# A nanobody against a CaMKII association-domain protein

A loop phenylalanine, flanked by tryptophan and valine, stands out in this largely hydrophobic site. The target is a Terrabacteria-group protein containing a calcium/calmodulin-dependent protein kinase II (CaMKII) association domain. Every gain, loss and tie described here is a computational estimate, as is every structure, and nothing has been measured.

Target sequence: MEGEAELWNFLERHLRSIYEGDWATYEATTHEELSLYEWFVTPHRLDGLPFHRFMVEKNWATRGRAYRLDLLEKRLQRYGDVAIFSYTLLLTVEEEAGLRHRAVNESRVAVRFPEGWKVVHVHKSPAG

Starting nanobody: EVQLVESGGGLVQAGGSLRLSCVASGIAFEDHVLAWYRQPPGNERDWVATIYDEYTYYADSVKGRFTVSRDNAKNTLYLQMNSLEPEDTATYYCWDQKEDIWGQGTLVTVSS

Folding the sequences together gives this model.
């Protein structure tokens, strides 16, 4: 039976796929009807995967640079087959001029399907 | 050095059209999320339009009248503004999300 540690491992695999540009893993851990609020794109909801694929493959990937991903103030709320993850994500990337840091508050909702857990909703807001 | 430079603003009568340009230097736009914002006199900066890849998004107040586009070969972001209204009067700014930089702005004044 899946415990809390296994759910956090699922989330970490999903998140690392973003910054490693691993679309196959991101897609496998995400529902095709995913919804997103991404404040820097539009105040409106984005539905589906096109934005996510663009960002995973082209924009968010660290492209071989050393990076560190830390989740702060983590909270998991589980209601049967539904898991709600909340945290502040800190991304640190090694760049030529030194370390670059970015922070964002995120919540992600995952649902258990027969083939495994998939993220179905993401909400992001500025962390500072 | 990375810079964004807007141009194409000016005085236009209501119902008219303008095309704004934002030229980038020191970076390539291709894989970036790009946006137009505007700041009406005495007000906060408001979102106008966003483009990434071939997808575009518009504020409700400009939908159907404004078109955002880009030419990656020229490193230029465009905003075609049609059927202009006095409420469109503002300083227009381009923004590159990946670099988190803004242009200097170009003033658009729409007269009645």
């Amino acid at each position: 039976m899946e415990g809390e540690a296994e759910l956090w491992n699922f989330l970490e695999r999903h998140l690392r796929s973003i910054y490693e540009g691993d679309w196959a893993t991101y897609e496998a851990t995400t529902h095709e009807e995913l919804s997103l609020y991404e404040w820097f794109v539009t105040p409106h909801r984005l539905d589906g995967l096109p934005f996510h694929r663009f960002m995973v493959e082209k924009n968010w990937a660290t492209r071989g640079r050393a990076y560190r991903l830390d989740l702060l103030e983590k909270r998991l709320q589980r209601y049967g087959d539904v898991a709600i993850f909340s945290y502040t994500l800190l991304l640190t990337v090694e760049e030529e001029a030194g370390l670059r840091h970015r922070a964002v508050n995120e919540s992600r909702v995952a649902v258990r399907f027969p083939e495994g857990w998939k993220v179905v909703h993401v909400h992001k807001s500025p962390a500072g | 050095e990375v810079q964004l430079v807007e141009s194409g603003g000016g005085l236009v009568q209501a119902g008219g059209s303008l095309r704004l340009s934002c030229v980038a230097s020191g970076i390539a736009f291709e894989d970036h999320v790009l946006a137009w914002y505007r700041q009406p006199p005495g007000n906060e900066r408001d979102w106008v339009a966003t483009i990434y890849d071939e997808y575009t998004y518009y504020a409700d107040s400009v939908k159907g009248r404004f078109t955002v586009s880009r030419d990656n070969a020229k490193n230029t972001l465009y905003l075609q503004m049609n059927s202009l209204e006095p409420e469109d009067t503002a300083t227009y700014y381009c923004w590159d999300q990946k670099e988190d930089i803004w242009g200097q702005g170009t003033l658009v004044t729409v007269s009645s």

Numbering runs sequentially along each chain, with no antibody scheme. Each mutant is made from and compared with the working design, the best nanobody so far.

## Arginine in place of Asp31 and Gln97

How does binding shift, if at all, with arginine at both positions? It is predicted to shift sharply downward. Originally, Asp31 in CDR1 contacts target Lys58 and Asn59, while Gln97 in CDR3 rests on target Phe40. The mutant cannot be placed reliably, and neither substitution can be blamed alone.

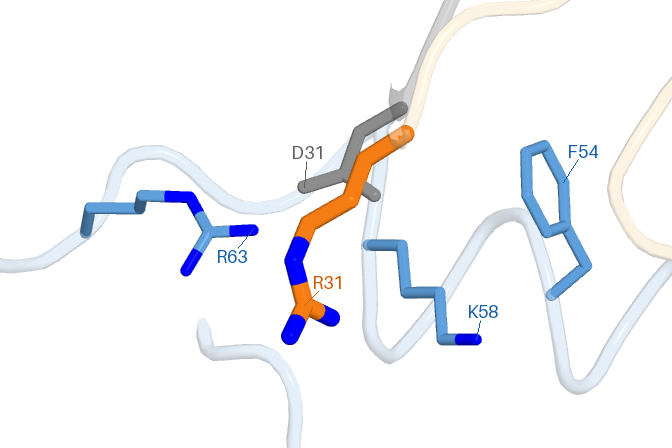
Arginine (orange) in place of Asp31 (gray), with target Phe54, Lys58 and Arg63 in blue. The close-ups each come from a single predicted structure, whose polar contacts are dashed; the text follows the consensus of the predictions, so the two can differ.

## Tyrosine in place of Gln97

Should this mutant bind worse than the working design? No, it is expected to bind about as well. The ring keeps target Phe40, reaches Met55 and Arg102, and hydrogen-bonds to Trp60, while binder Lys98 changes hydrogen-bond partners. The wider contact brings no clear benefit, so Gln97 stays.

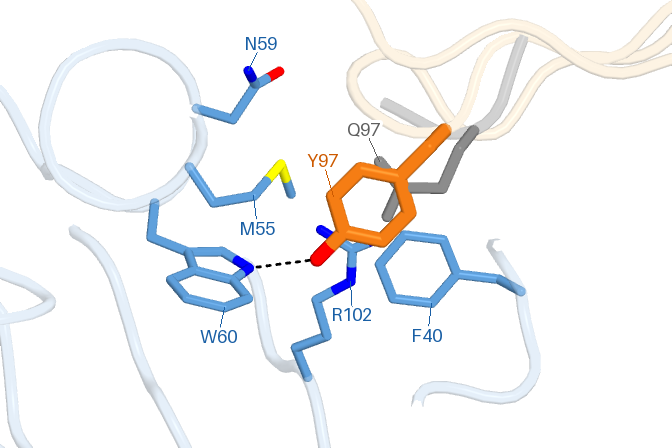
Tyrosine in place of Gln97, with target Phe40, Met55, Trp60 and Arg102.

## Tyrosine in place of Lys98

In what direction, if any, would this substitution move binding? Predicted binding stays put. Tyrosine removes a CDR3 positive charge near target Arg63, lies against Asn59 and adds a backbone hydrogen bond to Arg100. Relieving that repulsion is apparently not enough, and the working design is unchanged.

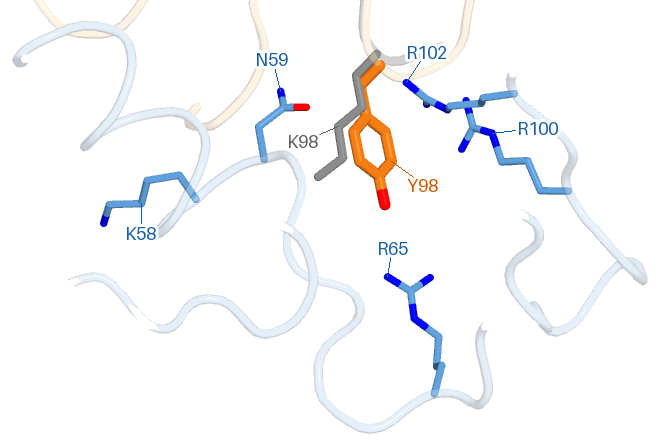
Tyrosine in place of Lys98, with target Asn59, Arg100 and Arg102.

## Tryptophan in place of Tyr57

How does binding shift with this CDR2 substitution? It falls steeply in the prediction. Tyr57 nestles against target Val41, Thr42 and Leu46, whereas the mutant has no dependable placement. The double ring may be too bulky for this spot, and tyrosine stays.

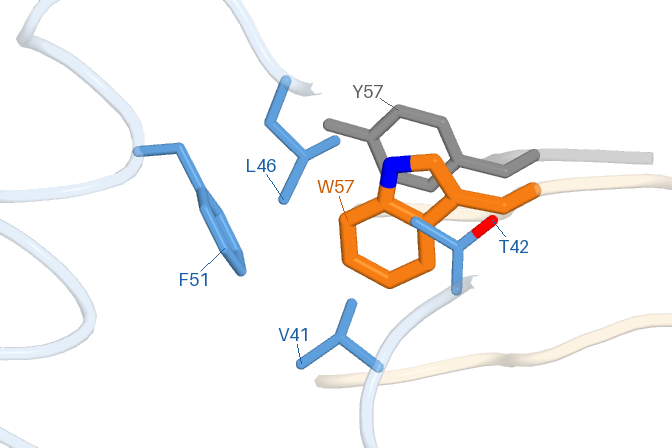
Tryptophan in place of Tyr57, with target Val41, Thr42 and Leu46.

## Isoleucine in place of Val33

Should isoleucine here weaken binding? No, modelled binding is about the same. Val33 in CDR1 touches target Phe40 and Met55, and isoleucine also reaches Phe51 and Phe54. This hydrophobic patch seems to accept the extra carbon without rewarding it, so valine is retained.

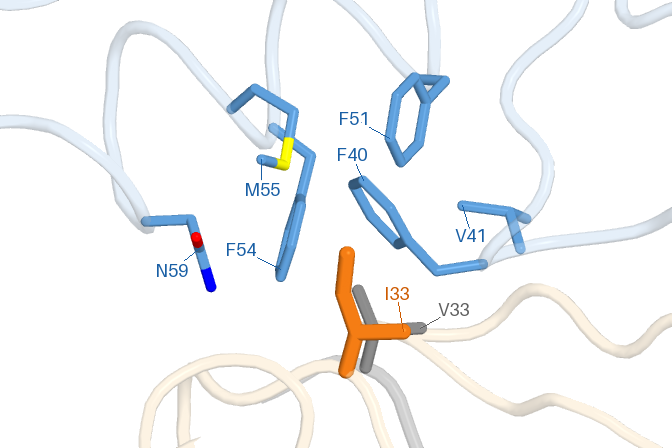
Isoleucine in place of Val33, with target Phe40, Phe51, Phe54 and Met55.

## Valine in place of Thr50, asparagine in place of Asp53

Which way, if any, would this CDR2 pair move binding? Far downward, by prediction. Thr50 hydrogen-bonds to the backbone of target Val41, and binder Asp53 leans on target Phe54. Valine lacks threonine's hydroxyl, a plausible cause, but with paired substitutions and no trustworthy pose this remains an inference.

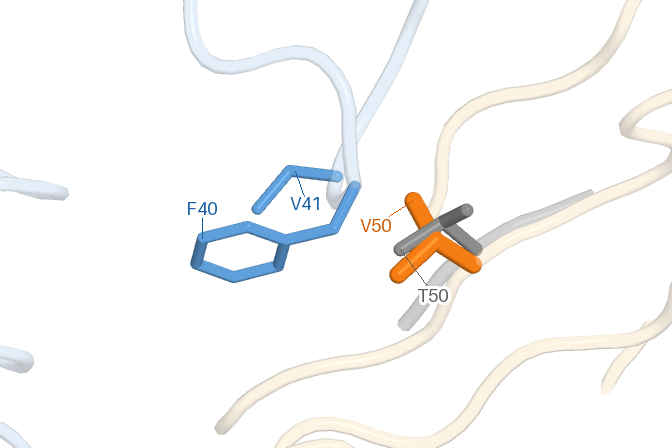
Valine in place of Thr50, with target Phe40 and Val41.

## Aspartate in place of Thr50, glycine in place of Tyr57

How does binding respond to these two substitutions? Computed binding shifts downward. Both original residues hold target Val41, and without them the nanobody sits differently. Its Asp50 hydrogen-bonds to the backbone of target Glu4, Ala5 and Glu6, close to Glu6's like charge, while its Gly57 only grazes target Glu4. Neither is kept.

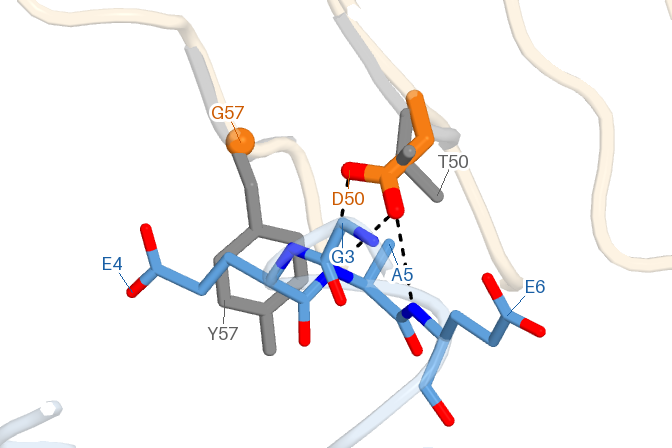
Aspartate in place of Thr50 and glycine in place of Tyr57, with the old binder overlaid on the new pose by target Gly3 to Glu6.

## Phenylalanine in place of Tyr55

Should this mutant bind less well? No, it is predicted to match the working design, which stays. Either ring rests on target Pro50, suggesting that the hydroxyl matters little here. Binder Lys98 loses its backbone hydrogen bond to target Arg102 without evident cost.

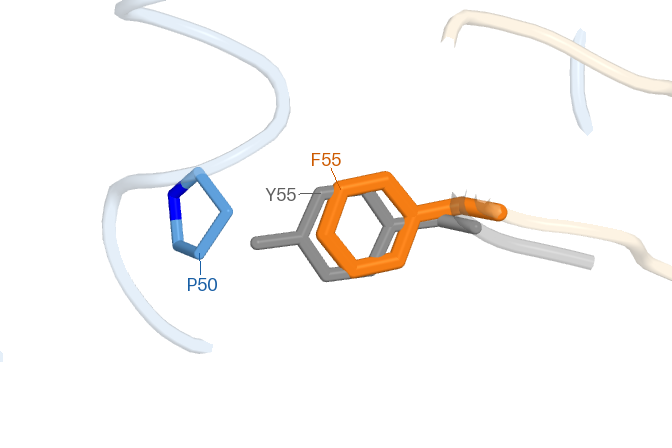
Phenylalanine in place of Tyr55, with target Pro50.

## Phenylalanine in place of Tyr57, histidine in place of Tyr58

In what direction would this pair move binding? Neither way, in the model, and it is not adopted. Phenylalanine preserves the packing against target Val41, Thr42 and Leu46, so a single ring appears sufficient. Tyr58 only brushes target His44, and histidine makes no lasting contact.

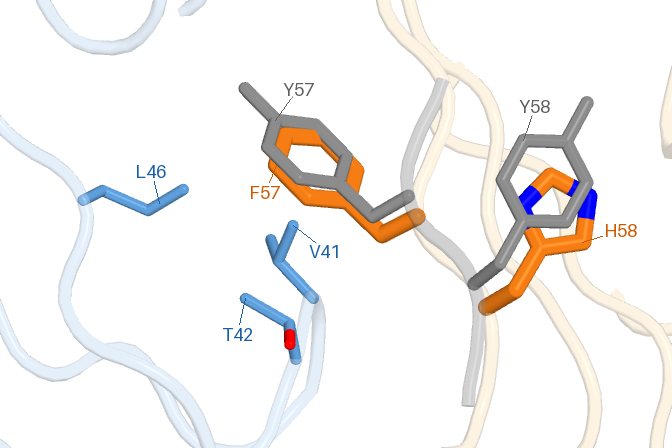
Phenylalanine in place of Tyr57 and histidine in place of Tyr58, with target Val41, Thr42 and Leu46.

## Serine in place of Asp31, isoleucine in place of Thr50

Does binding shift with this mutant? It is predicted to shift downward. Serine still touches target Lys58 but loses the backbone hydrogen bond to Asn59. Isoleucine covers target Val41 and Thr42 without threonine's hydrogen bond, and binder Tyr57 loses its hold on both. New contacts elsewhere apparently fail to compensate, and the pair is dropped.

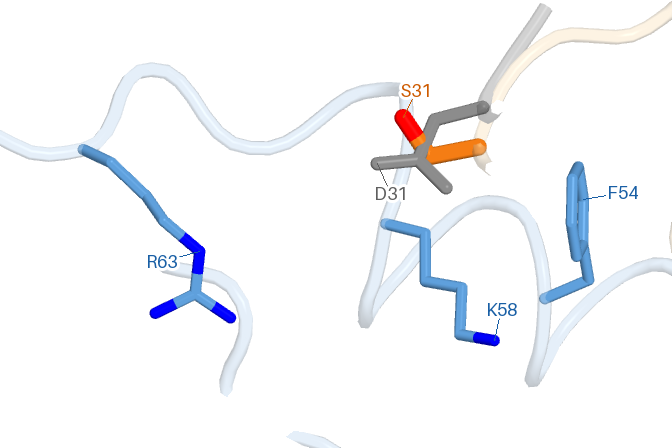
Serine in place of Asp31, with target Phe54, Lys58 and Arg63.

## Serine in place of Tyr58

Should serine here make binding worse? No, it is expected to stay about level. Tyr58 scarcely reaches target His44 and serine has no stable partner, which suggests a peripheral position. The starting sequence remains the working design.

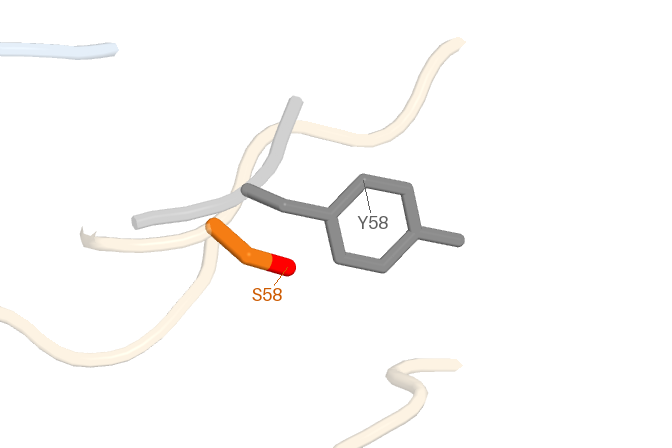
Serine in place of Tyr58, with no target residue near enough to draw.

## Arginine in place of Tyr55, phenylalanine in place of Tyr57

Where would these substitutions take binding? Modelled binding stays where it is, and neither is kept. Arginine lies on target Pro50 as tyrosine does, perhaps using its aliphatic stem. Phenylalanine again covers target Val41, Thr42 and Leu46.

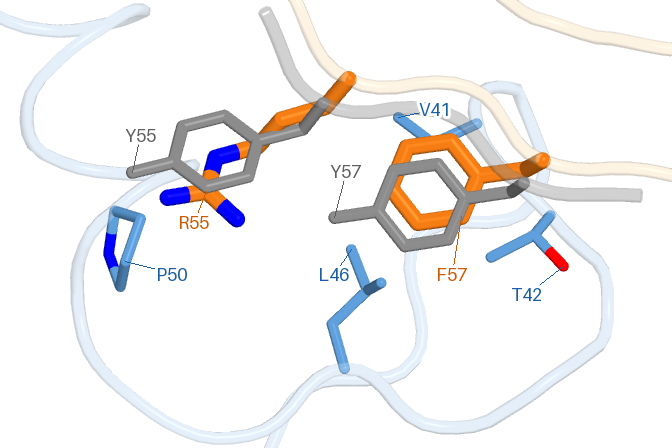
Arginine in place of Tyr55 and phenylalanine in place of Tyr57, with target Val41, Thr42, Leu46 and Pro50.

## Glutamate in place of Asp31, aspartate in place of Tyr55

How does binding shift with this acidic pair? It doesn't shift appreciably in the prediction, so the working design stands. The longer glutamate keeps aspartate's contacts and adds a salt bridge to target Arg63, while binder Asp55 lets go of target Pro50. The effects may cancel, or both may be small.

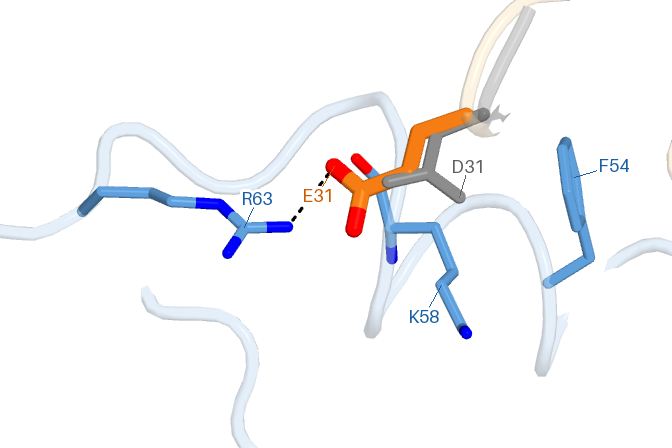
Glutamate in place of Asp31, with target Phe54, Lys58 and Arg63.

## Tyrosine in place of Asp31, isoleucine in place of Lys98

Should this mutant bind worse? No, it is predicted to bind better, and it becomes the working design. Tyr31 retains the contacts with target Lys58 and Asn59. Isoleucine removes the like charge near target Arg63, packs against Asn59 and moves its backbone hydrogen bond from Arg102 to Arg100. Binder Gln97 gains a hydrogen bond to target Asn59, while binder Tyr55 leaves target Pro50. Uncharged bulk may suit this basic patch, though neither substitution can claim the gain alone.

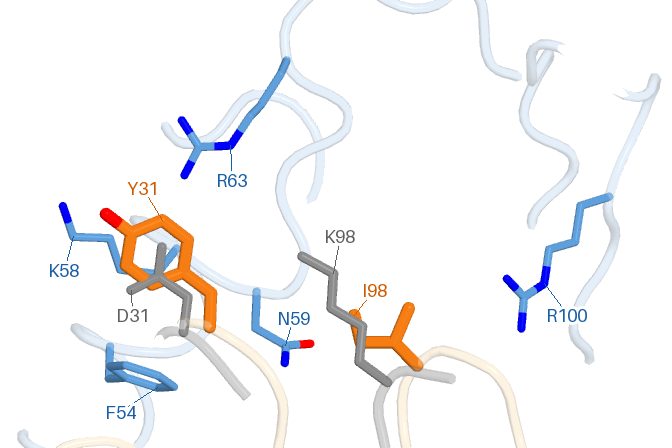
Tyrosine in place of Asp31 and isoleucine in place of Lys98, with target Lys58, Asn59, Arg63 and Arg100.

## Alanine in place of Tyr52

In what direction, if any, would alanine move binding? Upward, by prediction, and it joins the working design. Tyr52 presses on target Val41, Phe51 and Phe54, whereas alanine only skims the phenylalanines. However, binder Tyr55 now meets target Phe51 and hydrogen-bonds to the Pro50 backbone, and binder Tyr31 reaches target Arg63, although binder Ile98 leaves target Asn59. Removing the ring may let CDR2 settle better against the target helix.

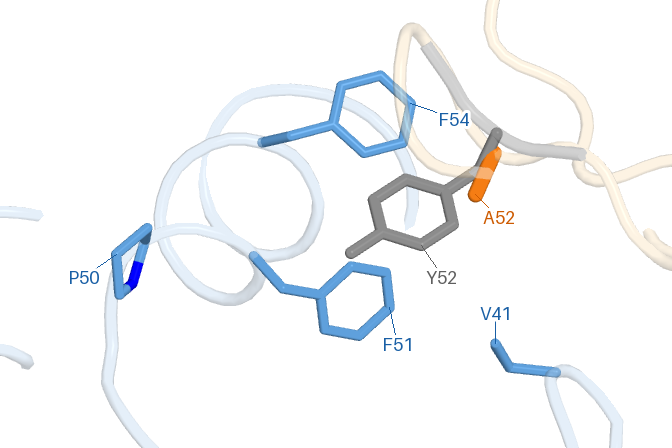
Alanine in place of Tyr52, with target Val41, Pro50, Phe51 and Phe54.

## Serine in place of His32

How does binding shift with this CDR1 substitution? Computed binding holds steady, so His32 stays. Histidine only grazes target Asn59, and serine touches Asn59 and Phe54 just as lightly. Packing gains and losses elsewhere seem to balance.

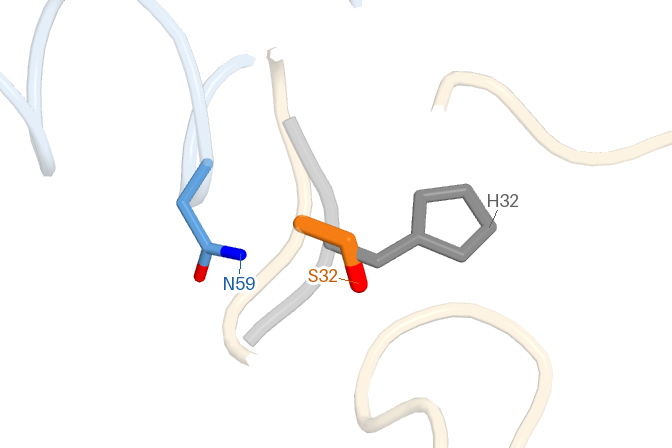
Serine in place of His32, with target Asn59.

## Glutamate in place of Asp53

Should the longer acid weaken binding? No, it is expected to bind about the same, and Asp53 is retained. Both side chains lean on target Phe54, and the extra length finds no new partner.

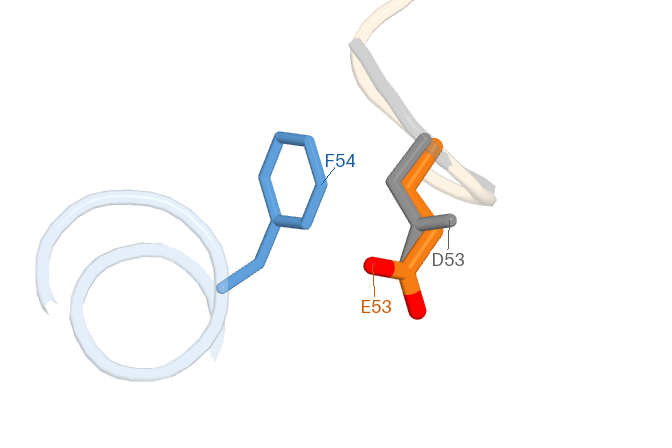
Glutamate in place of Asp53, with target Phe54.

## The resulting design

The best design overall has tyrosine in place of Asp31, alanine in place of Tyr52 and isoleucine in place of Lys98. It is predicted to bind better than the starting nanobody, and its modelled interface is moderately confident.

Final sequence: EVQLVESGGGLVQAGGSLRLSCVASGIAFEYHVLAWYRQPPGNERDWVATIADEYTYYADSVKGRFTVSRDNAKNTLYLQMNSLEPEDTATYYCWDQIEDIWGQGTLVTVSS

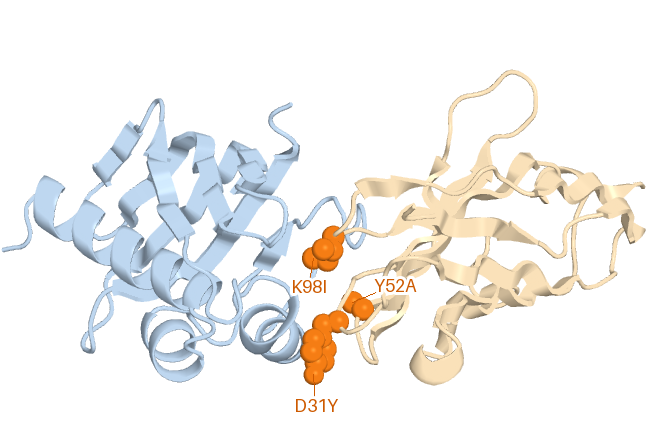
The whole complex, with the target pale blue, the binder pale orange and the substituted side chains as orange spheres.

## What does this target want from a binder?

Along the target loop from Trp39 to Leu46, the interface rests on binder Val33, Trp47, Thr50, Tyr57, Trp95 and Gln97. The predictions favor a single aromatic ring at position 57, accept valine or isoleucine at 33, and support keeping the hydrogen-bonding threonine at 50. Toward the target's helix and basic patch, they favor a small residue at binder position 52, tested only alongside the uncharged pair Tyr31 and Ile98. Positions 32 and 58 appear tolerant, as does 55 while Tyr52 is present.

The predictions argue against tryptophan at 57 and arginine at 31 and 97 together. Every mutant lacking Thr50 also fares worse, although each carries a second substitution. Extra contacts alone do not reliably improve predicted binding.